# Tuning a nanobody against a Nocardia recombinase domain

The target, a resolvase/invertase-type recombinase catalytic domain from Nocardia: MAALRPLMFGYLCDHLVDDPGHWEALIAETAAAEGFDLGEIFHERRLDNGLVPPQFLALIDALRRADAHVVAIPAGHLSGHAVPEMCLVDRLMDGAGTRIHEVRERSLAG

Our starting binder, a nanobody: QVQLVESGGGLVQPGRSLRLSCAASGYDISDHFMAWYRQAPGKQRELVASITSYGYAIYADSVKGRFTISRDNGKNTVYLQMNSLKPEDTAVYYCNVRGPDYWGQGTQVTVSS

Computed backbone of the complex, before any changes:
């Protein structure tokens, strides 16, 4: 195991789910399935009255420092912040050169 | 001042067990992945195990089934239980806080008859 795999990061709003640990596992499984090491999952635990969520800023910094270009985010977790979702998406895509992998619960058969 | 202090290393015979501890101070580890890396002489540092904020564990293939990572956020501490030790496990073991990327000084584990 001489070569390191590329890094993926996660972003998870704990207050939007009943079981944040379950979503951590889904994000980790997504990273493994796509051939990435999972570097960190940034947890937004409190609603912030600021313009940009603080853990989202930490995510941007981590992506840049690690030269990482993929982030796993559960569906809907960029919505509902004071900053509109498209502004957060634009920051990831333009500012960090990052692709978003949307994580969903596994669908039922059919 | 952030400080990570590893302990529990030593010299043991093959097949025995050791438990490493990493106590963090000056930084709350609860929201971060914690990881154990190791570096054998003349080799690159490699990931051994990591554990998410809520306790999901990820292992290198070489240690899966033998090593167990755990955390006690109340004690700001992460552990590595190492069972069925082999000579190939000989290395300096390092504790790491992901996110901010803080490292401990390391603890030596030597597995030799």
């Amino acid at each position: 195991m001489a070569a390191l795999r590329p890094l993926m990061f996660g972003y998870l709003c704990d207050h939007l789910v009943d079981d944040p640990g379950h979503w951590e596992a889904l994000i980790a499984e997504t990273a493994a399935a796509e051939g990435f090491d999972l570097g960190e999952i940034f947890h937004e635990r409190r609603l912030d009255n600021g313009l940009v969520p603080p853990q989202f800023l930490a995510l941007i910094d981590a992506l840049r420092r690690a030269d990482a270009h993929v982030v796993a985010i559960p569906a809907g977790h960029l919505s509902g912040h004071a900053v509109p979702e498209m502004c957060l998406v634009d920051r990831l895509m333009d500012g960090a050169g990052t692709r978003i992998h949307e994580v969903r619960e596994r669908s039922l058969a059919g | 001042q952030v400080q990570l202090v590893e302990s529990g290393g030593g010299l043991v015979q093959p097949g025995r067990s050791l438990r490493l501890s990493c106590a963090a101070s000056g930084y709350d580890i609860s929201d971060h992945f914690m990881a154990w890396y190791r570096q054998a002489p003349g080799k690159q540092r490699e990931l051994v195990a990591s554990i998410t904020s809520y306790g999901y564990a990820i292992y290198a293939d070489s240690v899966k089934g033998r090593f167990t990572i755990s955390r006690d956020n109340g004690k700001n501490t992460v552990y590595l239980q190492m069972n069925s030790l082999k000579p190939e496990d000989t290395a300096v073991y390092y504790c790491n806080v992901r996110g901010p990327d803080y490292w401990g000084q390391g603890t030596q584990v030597t597995v030799s008859s």

The site combines a target helix carrying Glu24, Ala25 and Ala28 with a loop and strand running from Asp37 to His43. We number each chain sequentially, without an antibody scheme, and every change is to the binder. All structures and binding changes here are computed by a model, and none is measured.

## Thr52Lys and Tyr56Met

We begin in CDR2, where Thr52 hydrogen-bonds to target Glu24 and Tyr56 rests on target Ala25 and Ala28. Predicted binding after these changes is sharply reduced. No reliable pose emerges. Lysine could complement glutamate, but may be too long here.

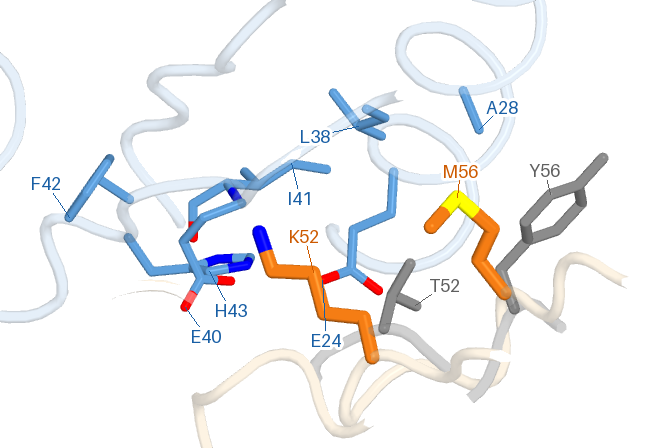
Thr52Lys and Tyr56Met laid onto the earlier pose near target Glu24 and Ala28, with old side chains gray, new ones orange and target residues blue. Here and below, any dashes link polar atoms that lie close in one sampled model; the text counts only contacts that most of the models share.

## Tyr56Phe and Arg98His

Tyr56 covers those alanines, while Arg98 in CDR3 grazes target Leu7, Gly39 and Glu40. The prediction places this pair below the running best. The pose is uncertain, so we cannot separate the missing hydroxyl from the missing arginine.

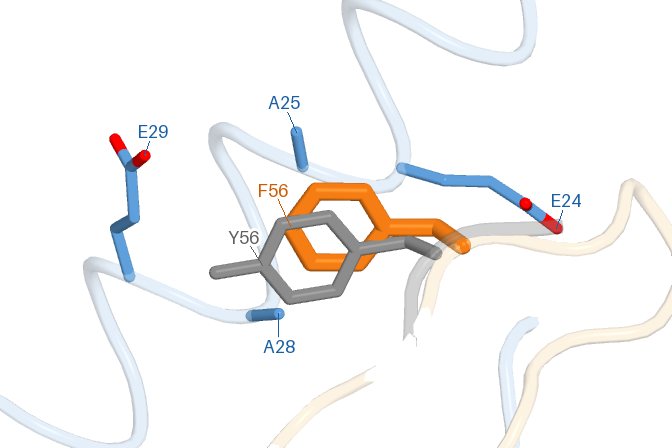
Tyr56Phe beside target Ala25, Ala28 and Glu29.

## Asp31Gly and Arg98Tyr

Asp31 in CDR1 forms a salt bridge with target Arg45, and Arg98 sits at the edge of contact. As modelled, this binder is far inferior to the running best. It finds no dependable pose, perhaps because two charges disappear together.

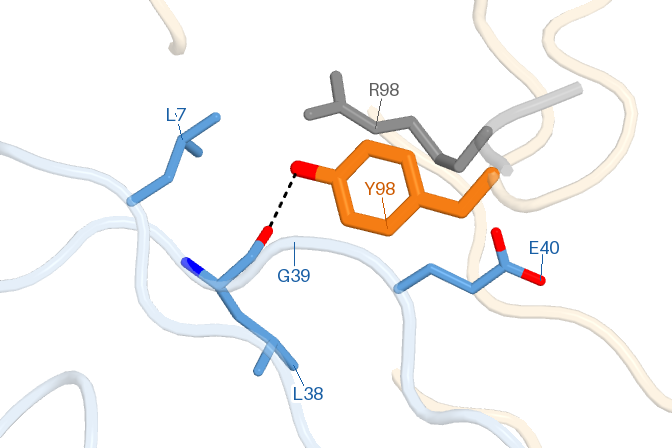
Arg98Tyr near target Leu7, Gly39 and Glu40.

## Ile58Leu and Arg98Phe

Ile58 in CDR2 leans on target Ala28, and Arg98 again gives way to a ring. This variant is predicted to bind much worse. Its placement is unresolved, and Arg98's faint contacts do little to explain why.

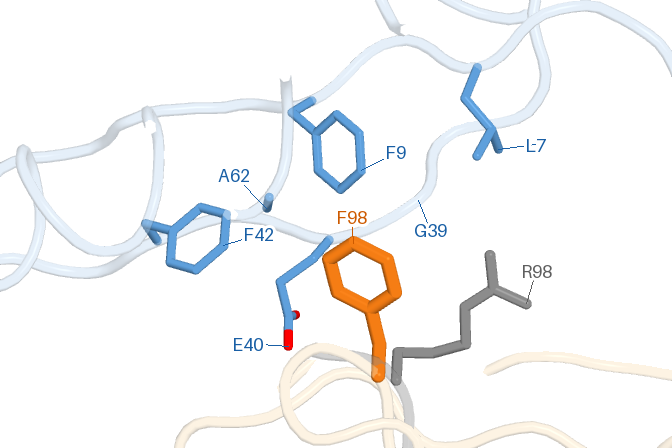
Arg98Phe laid onto the earlier pose near target Leu7, Phe9 and Glu40.

## Tyr54Phe and Tyr56Lys

Tyr54 in CDR2 hydrogen-bonds to target Asp14 and Glu24 and touches Pro20, Gly21 and His43. Tyr56 lies over the target's alanines. Computed binding drops steeply, with no convincing pose. Phenylalanine cannot bond to Asp14, and lysine may cover the alanines poorly.

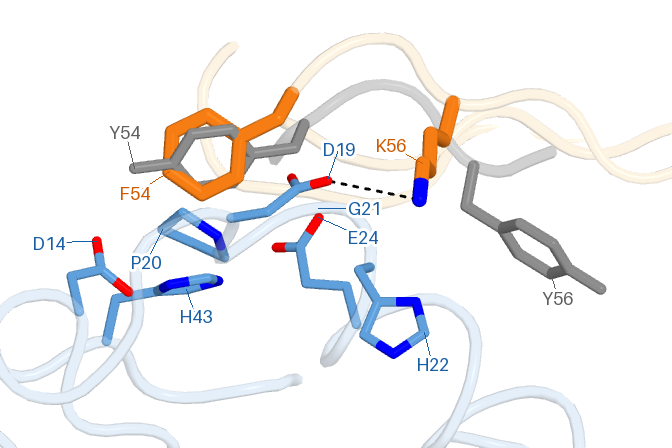
Tyr54Phe and Tyr56Lys, with target Asp14, Pro20 and Glu24.

## Asp31Gly and Arg98Phe

Again we replace Asp31, the partner of target Arg45, and the lightly engaged Arg98. The model places this variant below the running best. With the pose unsettled, we can only suspect that an aromatic ring suits position 98 poorly.

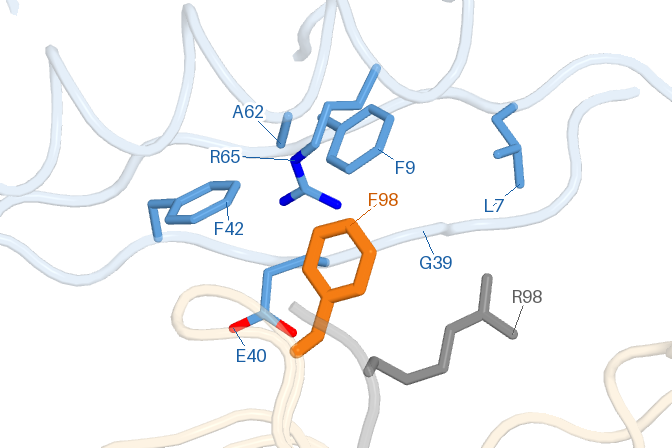
Arg98Phe near target Leu7, Glu40 and Arg65.

## Asp31Gly and Gly99Ala

Here the removal of Asp31's salt bridge is paired with a change at Gly99 in CDR3, which skims target Glu40 and Arg65. The resulting binder is predicted to be far superior, and becomes the running best. Ala99 packs against target Glu40 and Phe42, while Gly31 hardly reaches target Arg45. The added methyl plausibly fills a gap and steadies the loop.

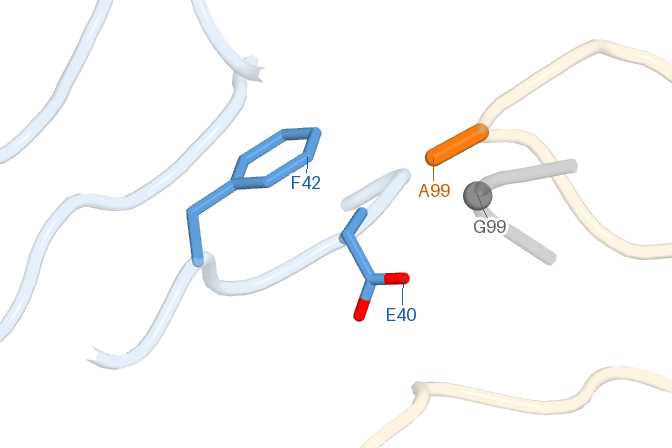
Gly99Ala beside target Glu40 and Phe42.

## Gly31Asp and Gly55Ser

Gly31 just brushes target Arg45, as Gly55 in CDR2 does target Glu24. This variant is expected to bind better, and we keep both changes. The salt bridge returns, and binder Phe33 regains a contact with target Ile41 lost in the previous step. Ser55 stays marginal, so the charge pair is the likelier contributor.

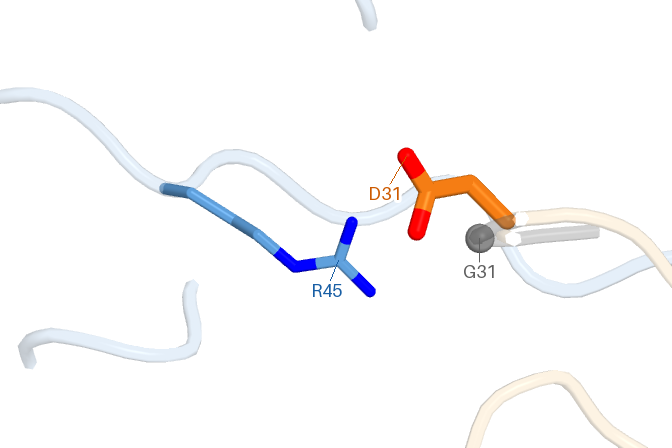
Gly31Asp beside target Arg45.

## Phe33Asn and Ala57Thr

Phe33 in CDR1 lies across target Leu38 through Ile41, its backbone bonded to Glu40. Ala57 in CDR2 has no lasting contact. Predicted binding improves, and both changes carry forward. Asn33 keeps that bond and adds one to the backbone of target Gly39, while Thr57 stays out of contact. Binder His32 now packs against target Glu40, and binder Ile58 against target Leu38. A small amide may suit this exposed backbone.

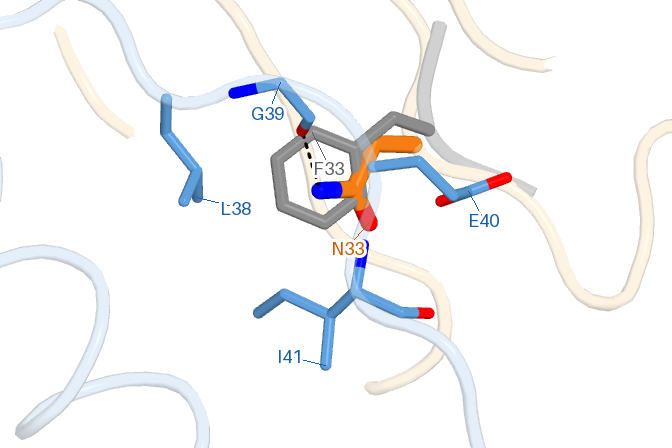
Phe33Asn along target Leu38, Gly39, Glu40 and Ile41.

## Asn33Val and Ser55Lys

Asn33 bonds to target Gly39 and Glu40, and Ser55 grazes target Glu24. The prediction puts this pair about level with the running best, which we retain. Val33 keeps the Glu40 contacts but loses the Gly39 bond, and Lys55 remains peripheral. So that bond appears dispensable, and modest size may matter more.

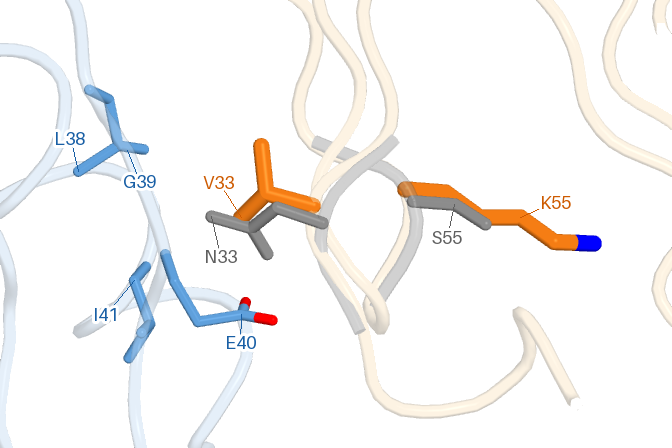
Asn33Val and Ser55Lys, with target Leu38 through Ile41.

## His32Phe and Arg98Pro

His32 in CDR1 hydrogen-bonds to target Glu40, and Arg98 now packs against target Leu7 and Gly39. As modelled, these changes leave the binder far inferior, without a trustworthy pose. Phenylalanine lacks histidine's polar nitrogens, and proline may distort the base of CDR3.

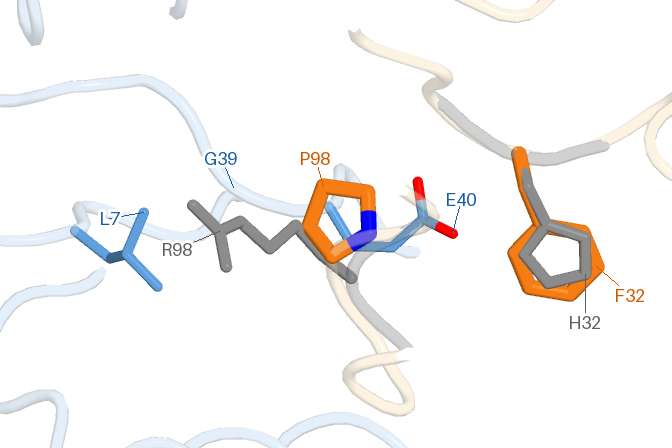
His32Phe and Arg98Pro laid onto the earlier pose near target Leu7, Gly39 and Glu40.

## Asp31Gly and Thr52Asn

Asp31 pairs with target Arg45, and Thr52 bonds to target Glu24. This variant is predicted to bind much worse and has no clear pose. Since Gly31 has appeared in a successful step, suspicion falls on Asn52, whose amide may not reproduce threonine's fit.

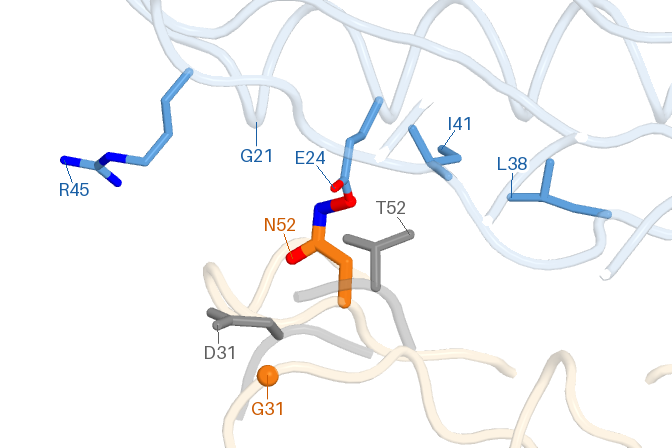
Asp31Gly and Thr52Asn, with target Glu24 and Arg45.

## Tyr54His and Ala99Pro

Tyr54 reaches target Asp14 and His43 as well as the helix, and Ala99 sits against target Glu40 and Phe42. Computed binding improves, giving us a new running best. His54 gives up Asp14 and His43 but adds a hydrogen bond to target Glu24. Pro99 settles on target Gly39 and bonds backbone to backbone with Glu40. Binder Pro100 gains target Leu7 and Phe9, and binder Tyr56 bonds to target Glu29. Proline may preorganize CDR3, though the two changes share the credit.

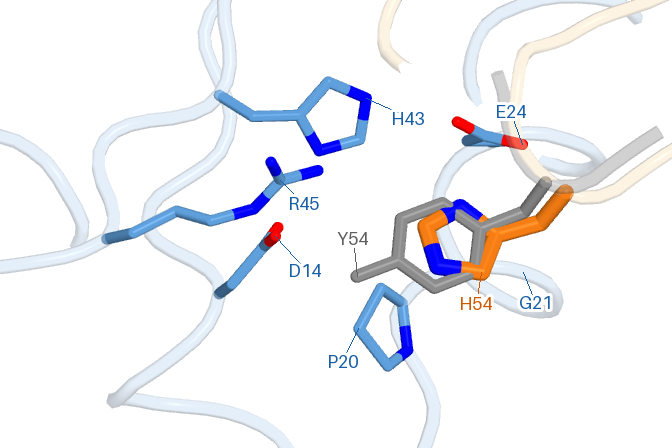
Tyr54His among target Asp14, Pro20, Glu24 and His43.

## Ser53Gly and Ile58Phe

In CDR2, Ser53 hydrogen-bonds to target Glu24 and His43, and Ile58 touches target Ala28. The model places this pair far below the running best. Gly53 loses both bonds, Phe58 shifts to target Ala32, and contacts around target Glu40 rearrange. The missing hydroxyl and the bulkier ring could each be responsible.

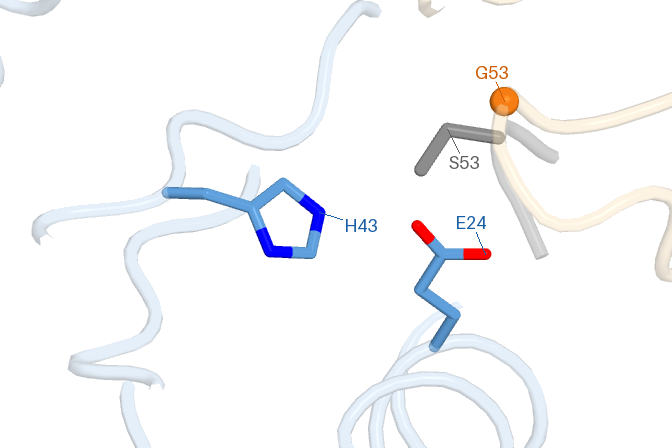
Ser53Gly beside target Glu24 and His43.

## Tyr56Leu and Asp101Glu

Tyr56 covers the target's alanines and bonds to its Glu29, while Asp101 in CDR3 pairs with target Arg65. Predicted binding is far inferior to that of the running best, and the pose is in doubt. Leucine cannot make the hydrogen bond, and glutamate's extra length may misalign the salt bridge.

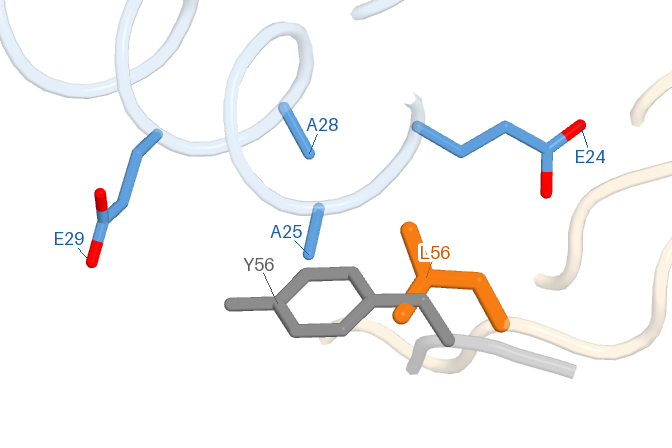
Tyr56Leu beside target Ala25, Ala28 and Glu29.

## His32Tyr and Pro99Phe

His32 and Pro99 both hydrogen-bond to target Glu40, the proline through its backbone. This variant is expected to bind much worse. No firm pose appears, possibly because two larger rings crowd a closely approached stretch of the target.

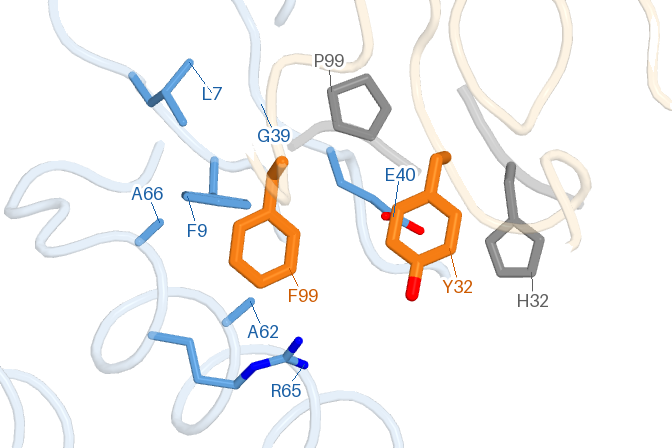
His32Tyr and Pro99Phe near target Gly39, Glu40 and Arg65.

## What the target asks of a binder

Our best design overall comes from the Tyr54His and Ala99Pro step: QVQLVESGGGLVQPGRSLRLSCAASGYDISDHNMAWYRQAPGKQRELVASITSHSYTIYADSVKGRFTISRDNGKNTVYLQMNSLKPEDTAVYYCNVRPPDYWGQGTQVTVSS

It carries Phe33Asn, Tyr54His, Gly55Ser, Ala57Thr and Gly99Pro, and is predicted to bind far better than the start, with a confidently modelled interface.

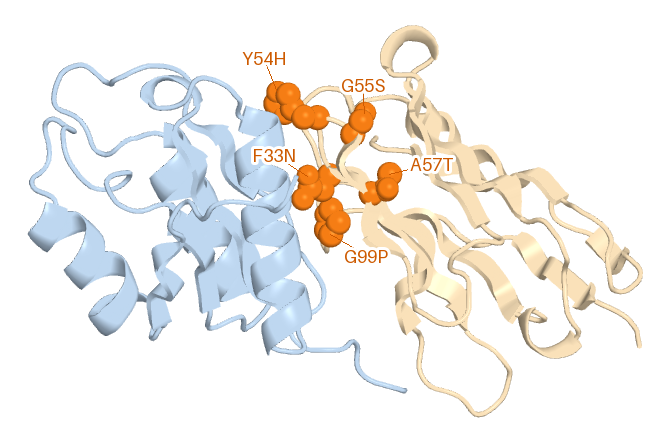
The final complex, with the target pale blue, the binder pale orange and side chains that differ from the start as orange spheres.

The predictions favor a binder that surrounds two target glutamates. Glu24 takes hydrogen bonds from the compact, polar Thr52, Ser53 and His54. Glu40 is held by His32, a modest side chain such as asparagine or valine at 33, and the backbone at 99, where alanine and then proline accompany gains.

Around these, the model favors Tyr56 and Ile58 on the target helix, Pro100 against target Leu7 and Phe9, and aspartates at 31 and 101 facing target Arg45 and Arg65. In the framework, binder Tyr37 and Leu47 meet target Asp37. Binder positions 55 and 57 make little contact.

The predictions discourage larger rings at 32 or 99, and replacing Thr52, Tyr56 or Arg98, since every variant doing so loses ground. Because the changes come in pairs, these are cautions about combinations, and no single substitution is proven at fault.